Substitutions in a minibinder against a Bacillales SGNH hydrolase-type esterase

The target is an SGNH hydrolase-type esterase domain-containing protein from Bacillales. Its site comprises an exposed strand, the neighbouring helices and the N-terminal segment, and mixes charged with nonpolar side chains. All structures and effects on binding described here are computed predictions, not laboratory measurements.

Target sequence: MDDPLMYVALGDSITNGRNVRKKQRYPSILTRWLAQSFHHPVYGRNWGKNGMSSSGFLNQLQSPRVFETVRHAQFVTVCIGGNDLIYAYFKWRLWRNDTYLDEAVHTLARNFHRICEQLHWLARGNVVFGTFYNPFPLTPLAVETVEFCNYGVIRPTAERYGFPVADLYAAFRGRESILLENYRTGRLEEYRPLSRRSPVHPNVDGYSTIAHCFARELLK

Starting 64-residue binder: DDDDDDDDDDFVLFIIKGDEVVEIDEEEVEEAYEEEIEENGLSGDDDEKFYEFLKRFVRRILRR

The binder's first strand and the loop before it pair with the target, forming backbone hydrogen bonds from Asp10, Val12 and Phe14 to target Asn46, Gly44 and Val42. The binder's second helix lies against target Pro4, Met6, Tyr43 and the helix bearing Arg65. Each mutant is built from and compared with the template, the best design so far, which is initially the starting binder.

Judged against the template, the Asp6Leu/Asp7Phe/Val21Ala mutant's predicted hold on the target is neither firmer nor looser. The two new hydrophobic loop residues find little or nothing to rest on. Binder Ala21 loses the contacts with target Arg32 but stays against Ala35 and Gln36, suggesting that a smaller side chain suffices here.

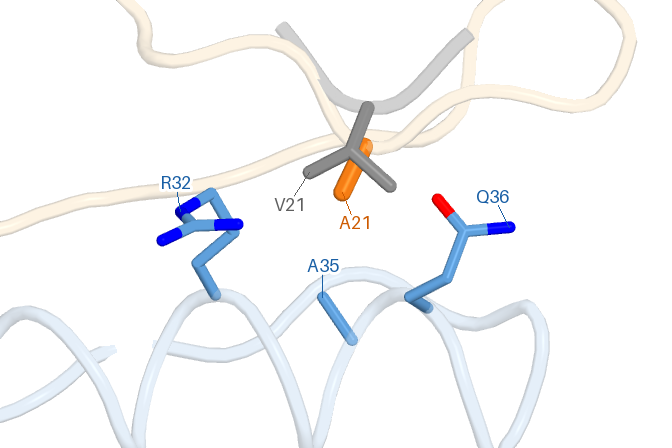
Val21Ala beside target Arg32, Ala35 and Gln36, with the old side chain gray, the new one orange and target residues blue. The close-ups each come from a single predicted structure, whose polar contacts are dashed; only those that persist from model to model count as bonds in the text.

Given Gly18Thr/Val21Asp/Glu26Tyr, the mutant is expected to fall far short of the template in binding. It cannot be placed reliably on the target, so its contacts are unknown. Removing the salt bridge from binder Glu26 to target Lys22 may contribute, as may putting a charge where valine lay against target Ala35.

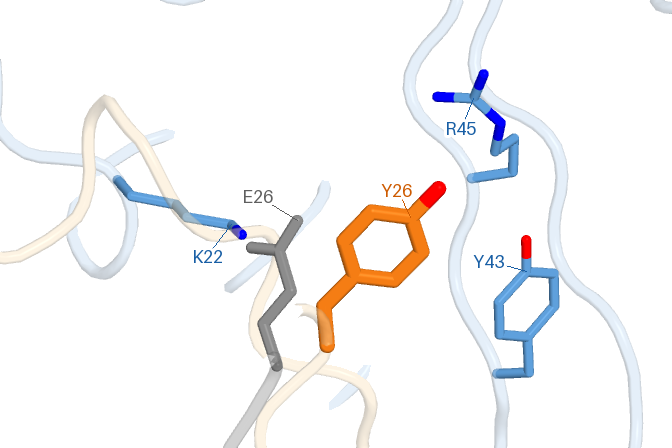
Glu26Tyr, overlaid on the template's pose, near target Lys22, Tyr43 and Arg45.

Predicted affinity following Asp19Gly is maintained, and the template is unchanged. Both aspartate and glycine only graze target His39, so this loop side chain appears to contribute little.

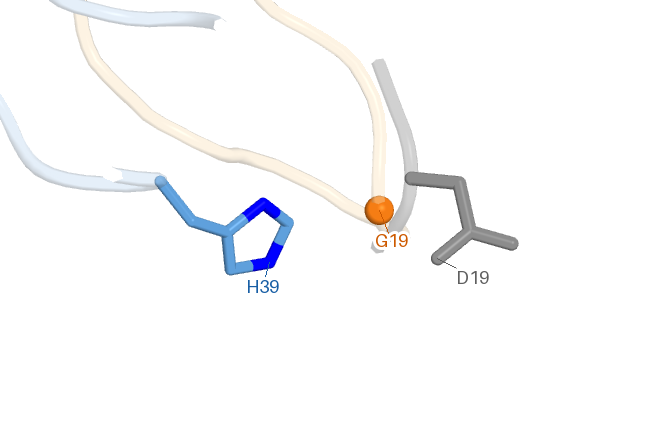
Asp19Gly beside target His39.

Mutant Phe11Tyr/Phe14Ile/Glu26Asp shows a large loss in computed affinity. All three positions keep their partners, including the salt bridge to target Lys22, so their contacts do not explain the result. Branched isoleucine may cover target Thr31 and Arg32 less well than a flat ring, but its effect is not isolated.

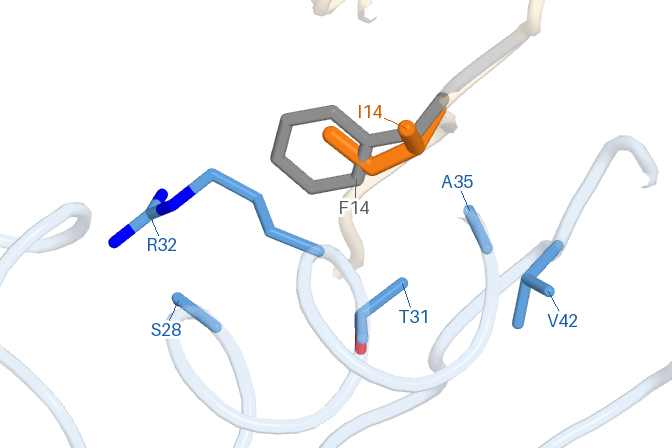
Phe14Ile among target Thr31, Arg32, Ala35 and Val42.

The modelled hold of Phe14Tyr/Asp19Glu/Asp47Ala is about as firm as the template's. Binder Tyr14 lies on target Thr31 and Arg32 as phenylalanine does, consistent with the ring being what matters. Binder Ala47 gives up the salt bridge to target Arg65 and touches Glu68 instead, which suggests that this bridge is dispensable.

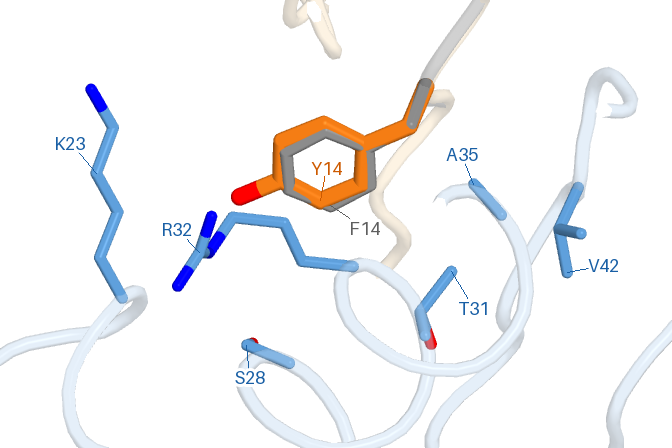
Phe14Tyr among target Thr31, Arg32, Ala35 and Val42.

With Asp10Met/Tyr51Phe/Arg59Asn, binding is expected to be far weaker than the template's. Binder positions 10 and 59 lose their salt bridges to target Arg25 and Asp3, respectively, and position 51 loses its hydroxyl. The new methionine and phenylalanine touch additional target residues, apparently without compensating. No single substitution can be assigned the loss.

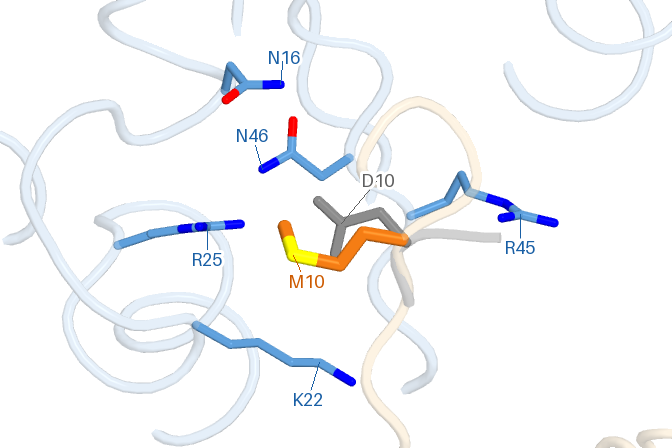
Asp10Met near target Lys22, Arg25 and Asn46.

Predicted affinity following Phe14Gln decreases sharply, and no dependable bound arrangement emerges. This substitution stands alone, so the loss belongs to binder position 14. A flexible polar amide probably cannot replace the broad surface that the ring lays over target Thr31 and Arg32.

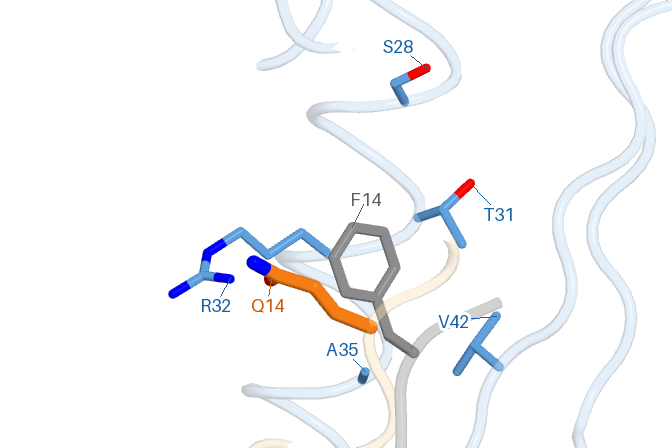
Phe14Gln, overlaid on the template's pose, near target Thr31, Arg32 and Val42.

Mutant Asp47Phe shows a gain in computed affinity and becomes the template. Where aspartate paired with target Arg65, the ring settles against target Met6, Glu68, Thr69 and His72, and covering this patch plausibly accounts for the gain. Binder Asp8 also forms a salt bridge to target Arg65, while binder Tyr51 gains a hydrogen bond to the backbone of target Pro4.

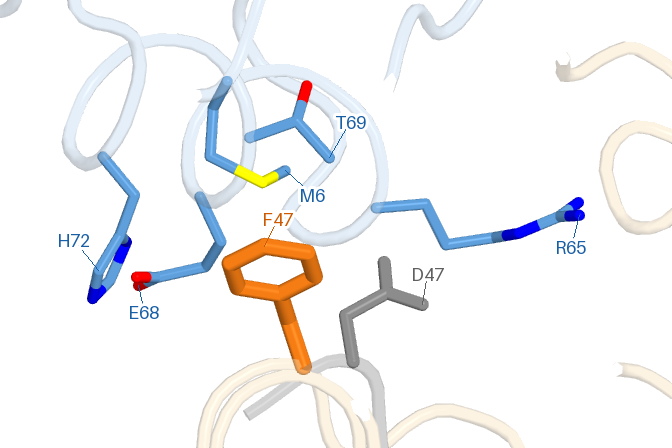
Asp47Phe among target Met6, Arg65, Glu68, Thr69 and His72.

Against this new template, the predicted hold of Phe11Trp/Phe14Glu/Val58Arg is far looser. Its placement is too uncertain to assign contacts. Another polar replacement of binder Phe14 could be enough to explain this, although the bulkier tryptophan and a charge facing target Pro4 and Pro41 may add to the cost.

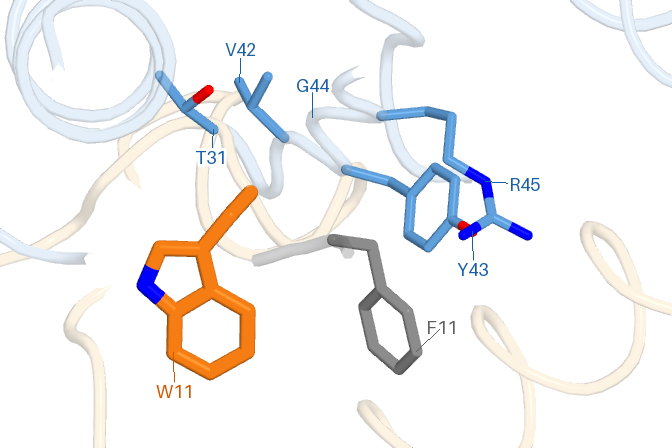
Phe11Trp, overlaid on the template's pose, near target Tyr43, Gly44 and Arg45.

Given Asp19Gly/Val29Phe/Val58Ile, the mutant is expected to surpass the template in binding, and all three substitutions are carried forward. Binder Ile58 keeps target Pro4 but leaves Pro41, and binder Phe29 only brushes target Tyr43. Elsewhere, binder Tyr51 and Asp45 gain packing against target Pro4 and Pro64, respectively. Asp19Gly alone was neutral earlier, so the larger hydrophobic residues are the likelier cause, perhaps by adjusting how the helices sit.

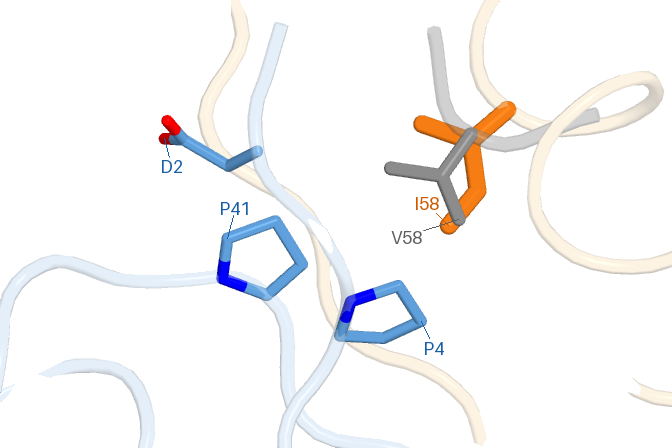
Val58Ile beside target Asp2, Pro4 and Pro41.

Modelled affinity following Asp9Glu/Asp10Ser/Phe47His is maintained, and the template stays. Binder Ser10 loses the salt bridge to target Arg25 but keeps the backbone bond to Asn46, while binder Glu9 gains a bridge to target Arg65. Binder His47 retains target Met6 and His72 from the phenylalanine's patch. Gains and losses may roughly cancel.

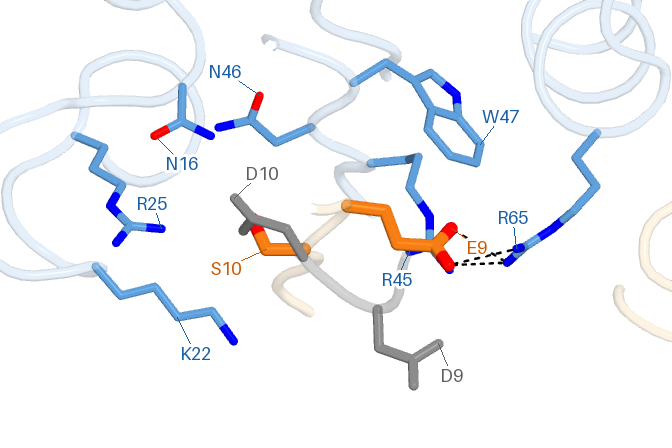
Asp10Ser and Asp9Glu near target Arg25, Asn46 and Arg65.

Mutant Asp6Ile/Val12Thr/Tyr51Leu shows a large loss in predicted affinity. Binder Leu51 scarcely reaches target Met6, whereas tyrosine covered target Asp3, Pro4 and Met6 and bonded to the Pro4 backbone. This seems the likeliest cause. Binder Ile6 makes no lasting contact, and binder Thr12 trades packing on target Thr31 for a hydrogen bond, an exchange that could also carry a cost.

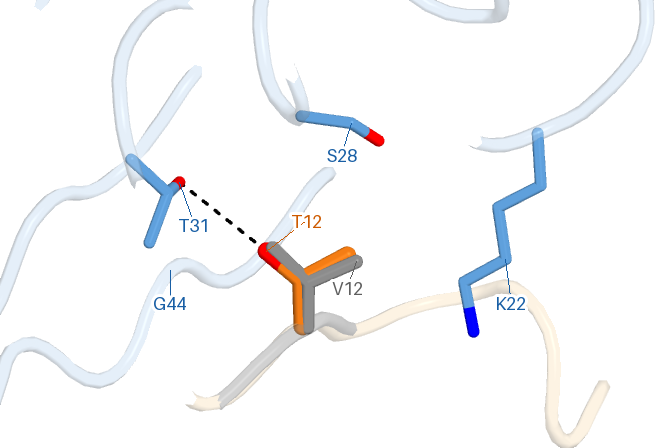
Val12Thr among target Ser28, Thr31 and Gly44.

The computed hold of Asp9Asn/Tyr51Met/Lys55Pro is looser than the template's. Binder Met51 keeps target Met6 but loses Asp3 and Pro4, while binder position 9 remains peripheral. The new proline has little contact with target Asp3 and, lacking a backbone amide hydrogen, may disturb the binder's second helix.

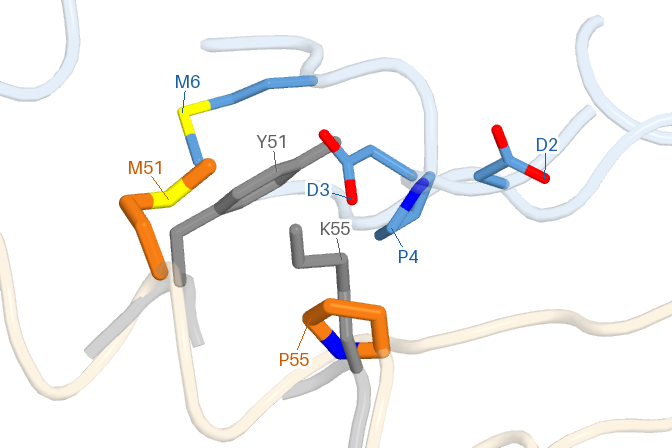
Tyr51Met and Lys55Pro near target Asp2, Asp3, Pro4 and Met6.

With Asp6Tyr/Phe47Leu/Tyr51Phe, the mutant is expected to bind far more weakly than the template. Binder Leu47 no longer reaches target Met6, and binder Phe51 lacks the hydroxyl that bonded to target Pro4. Either change could loosen the helix, and a new contact between binder Tyr6 and target Arg25 apparently does not make up the difference.

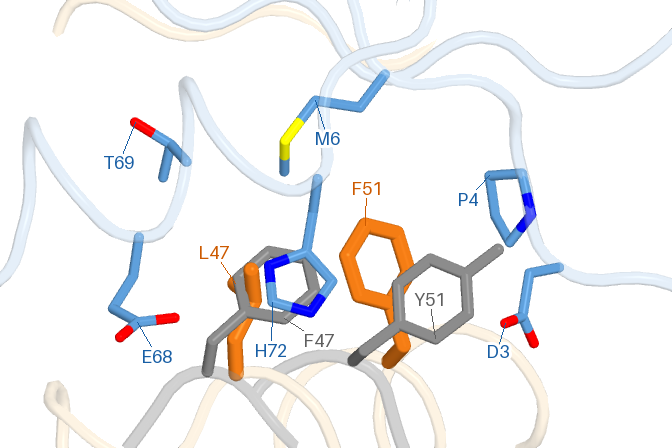
Phe47Leu and Tyr51Phe among target Pro4, Met6, Glu68, Thr69 and His72.

Predicted affinity following Asp1Glu/Phe47Arg/Arg59Ser decreases. Binder Arg47 lies along target Glu68, Thr69 and His72 but, like leucine, misses Met6. Binder Tyr51 shifts its hydrogen bond from target Pro4 to His72, binder Ser59 largely releases target Met1, and binder Glu1 remains marginal. Together these changes suggest a poorer fit against the target's N-terminal segment.

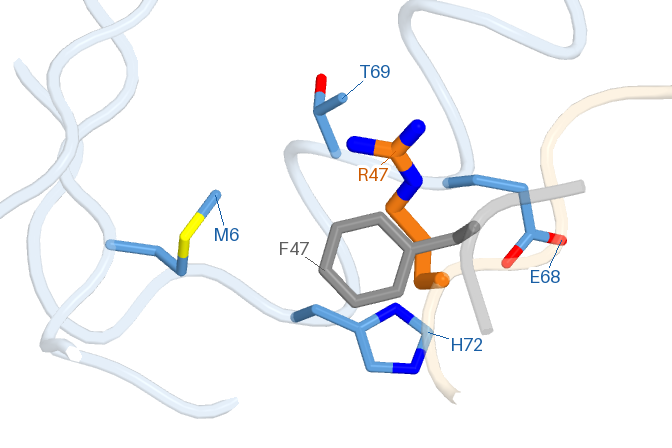
Phe47Arg among target Met6, Glu68, Thr69 and His72.

The best design overall carries Asp19Gly/Val29Phe/Asp47Phe/Val58Ile. It is predicted to bind better than the starting binder, and its interface is modelled with confidence.

Final sequence: DDDDDDDDDDFVLFIIKGGEVVEIDEEEFEEAYEEEIEENGLSGDDFEKFYEFLKRFIRRILRR

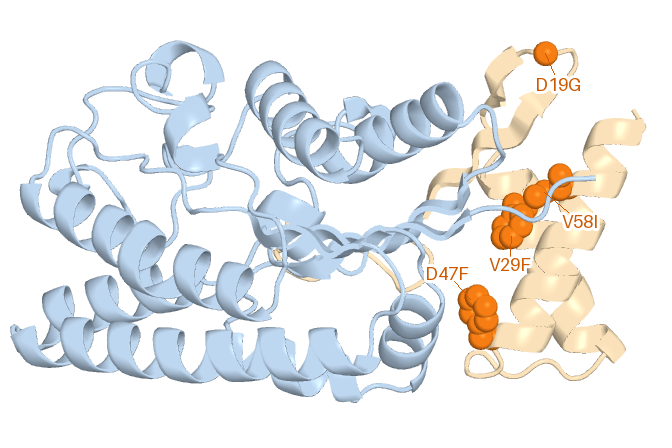
The final complex, with the target pale blue, the binder pale orange and side chains that differ from the start as orange spheres.

The predictions favor a binder that pairs with the target's exposed strand through the backbone of positions 10, 12 and 14, with an aromatic ring at 14, phenylalanine or tyrosine, over target Thr31 and Arg32. On the binder's second helix they favor a ring at 47 that reaches target Met6 as well as His72: phenylalanine gives the only isolated gain, and histidine is tolerated in combination. They also favor tyrosine at binder position 51, where it both packs and hydrogen-bonds at target Pro4. Every mutant replacing it fares worse, although each carries other substitutions. Hydrophobic Ile58 and Phe29 in the binder are supported as part of a group, and binder Asp10 and Glu26 complement target Arg25 and Lys22, though neither salt bridge is shown to be essential.

The clearest thing to avoid is a polar, nonaromatic side chain at binder position 14. With less certainty, the predictions disfavor leucine or arginine at 47, charges at 21 and 58, and proline within the second helix. Hydrophobic residues in the binder's acidic N-terminal loop bring no evident benefit.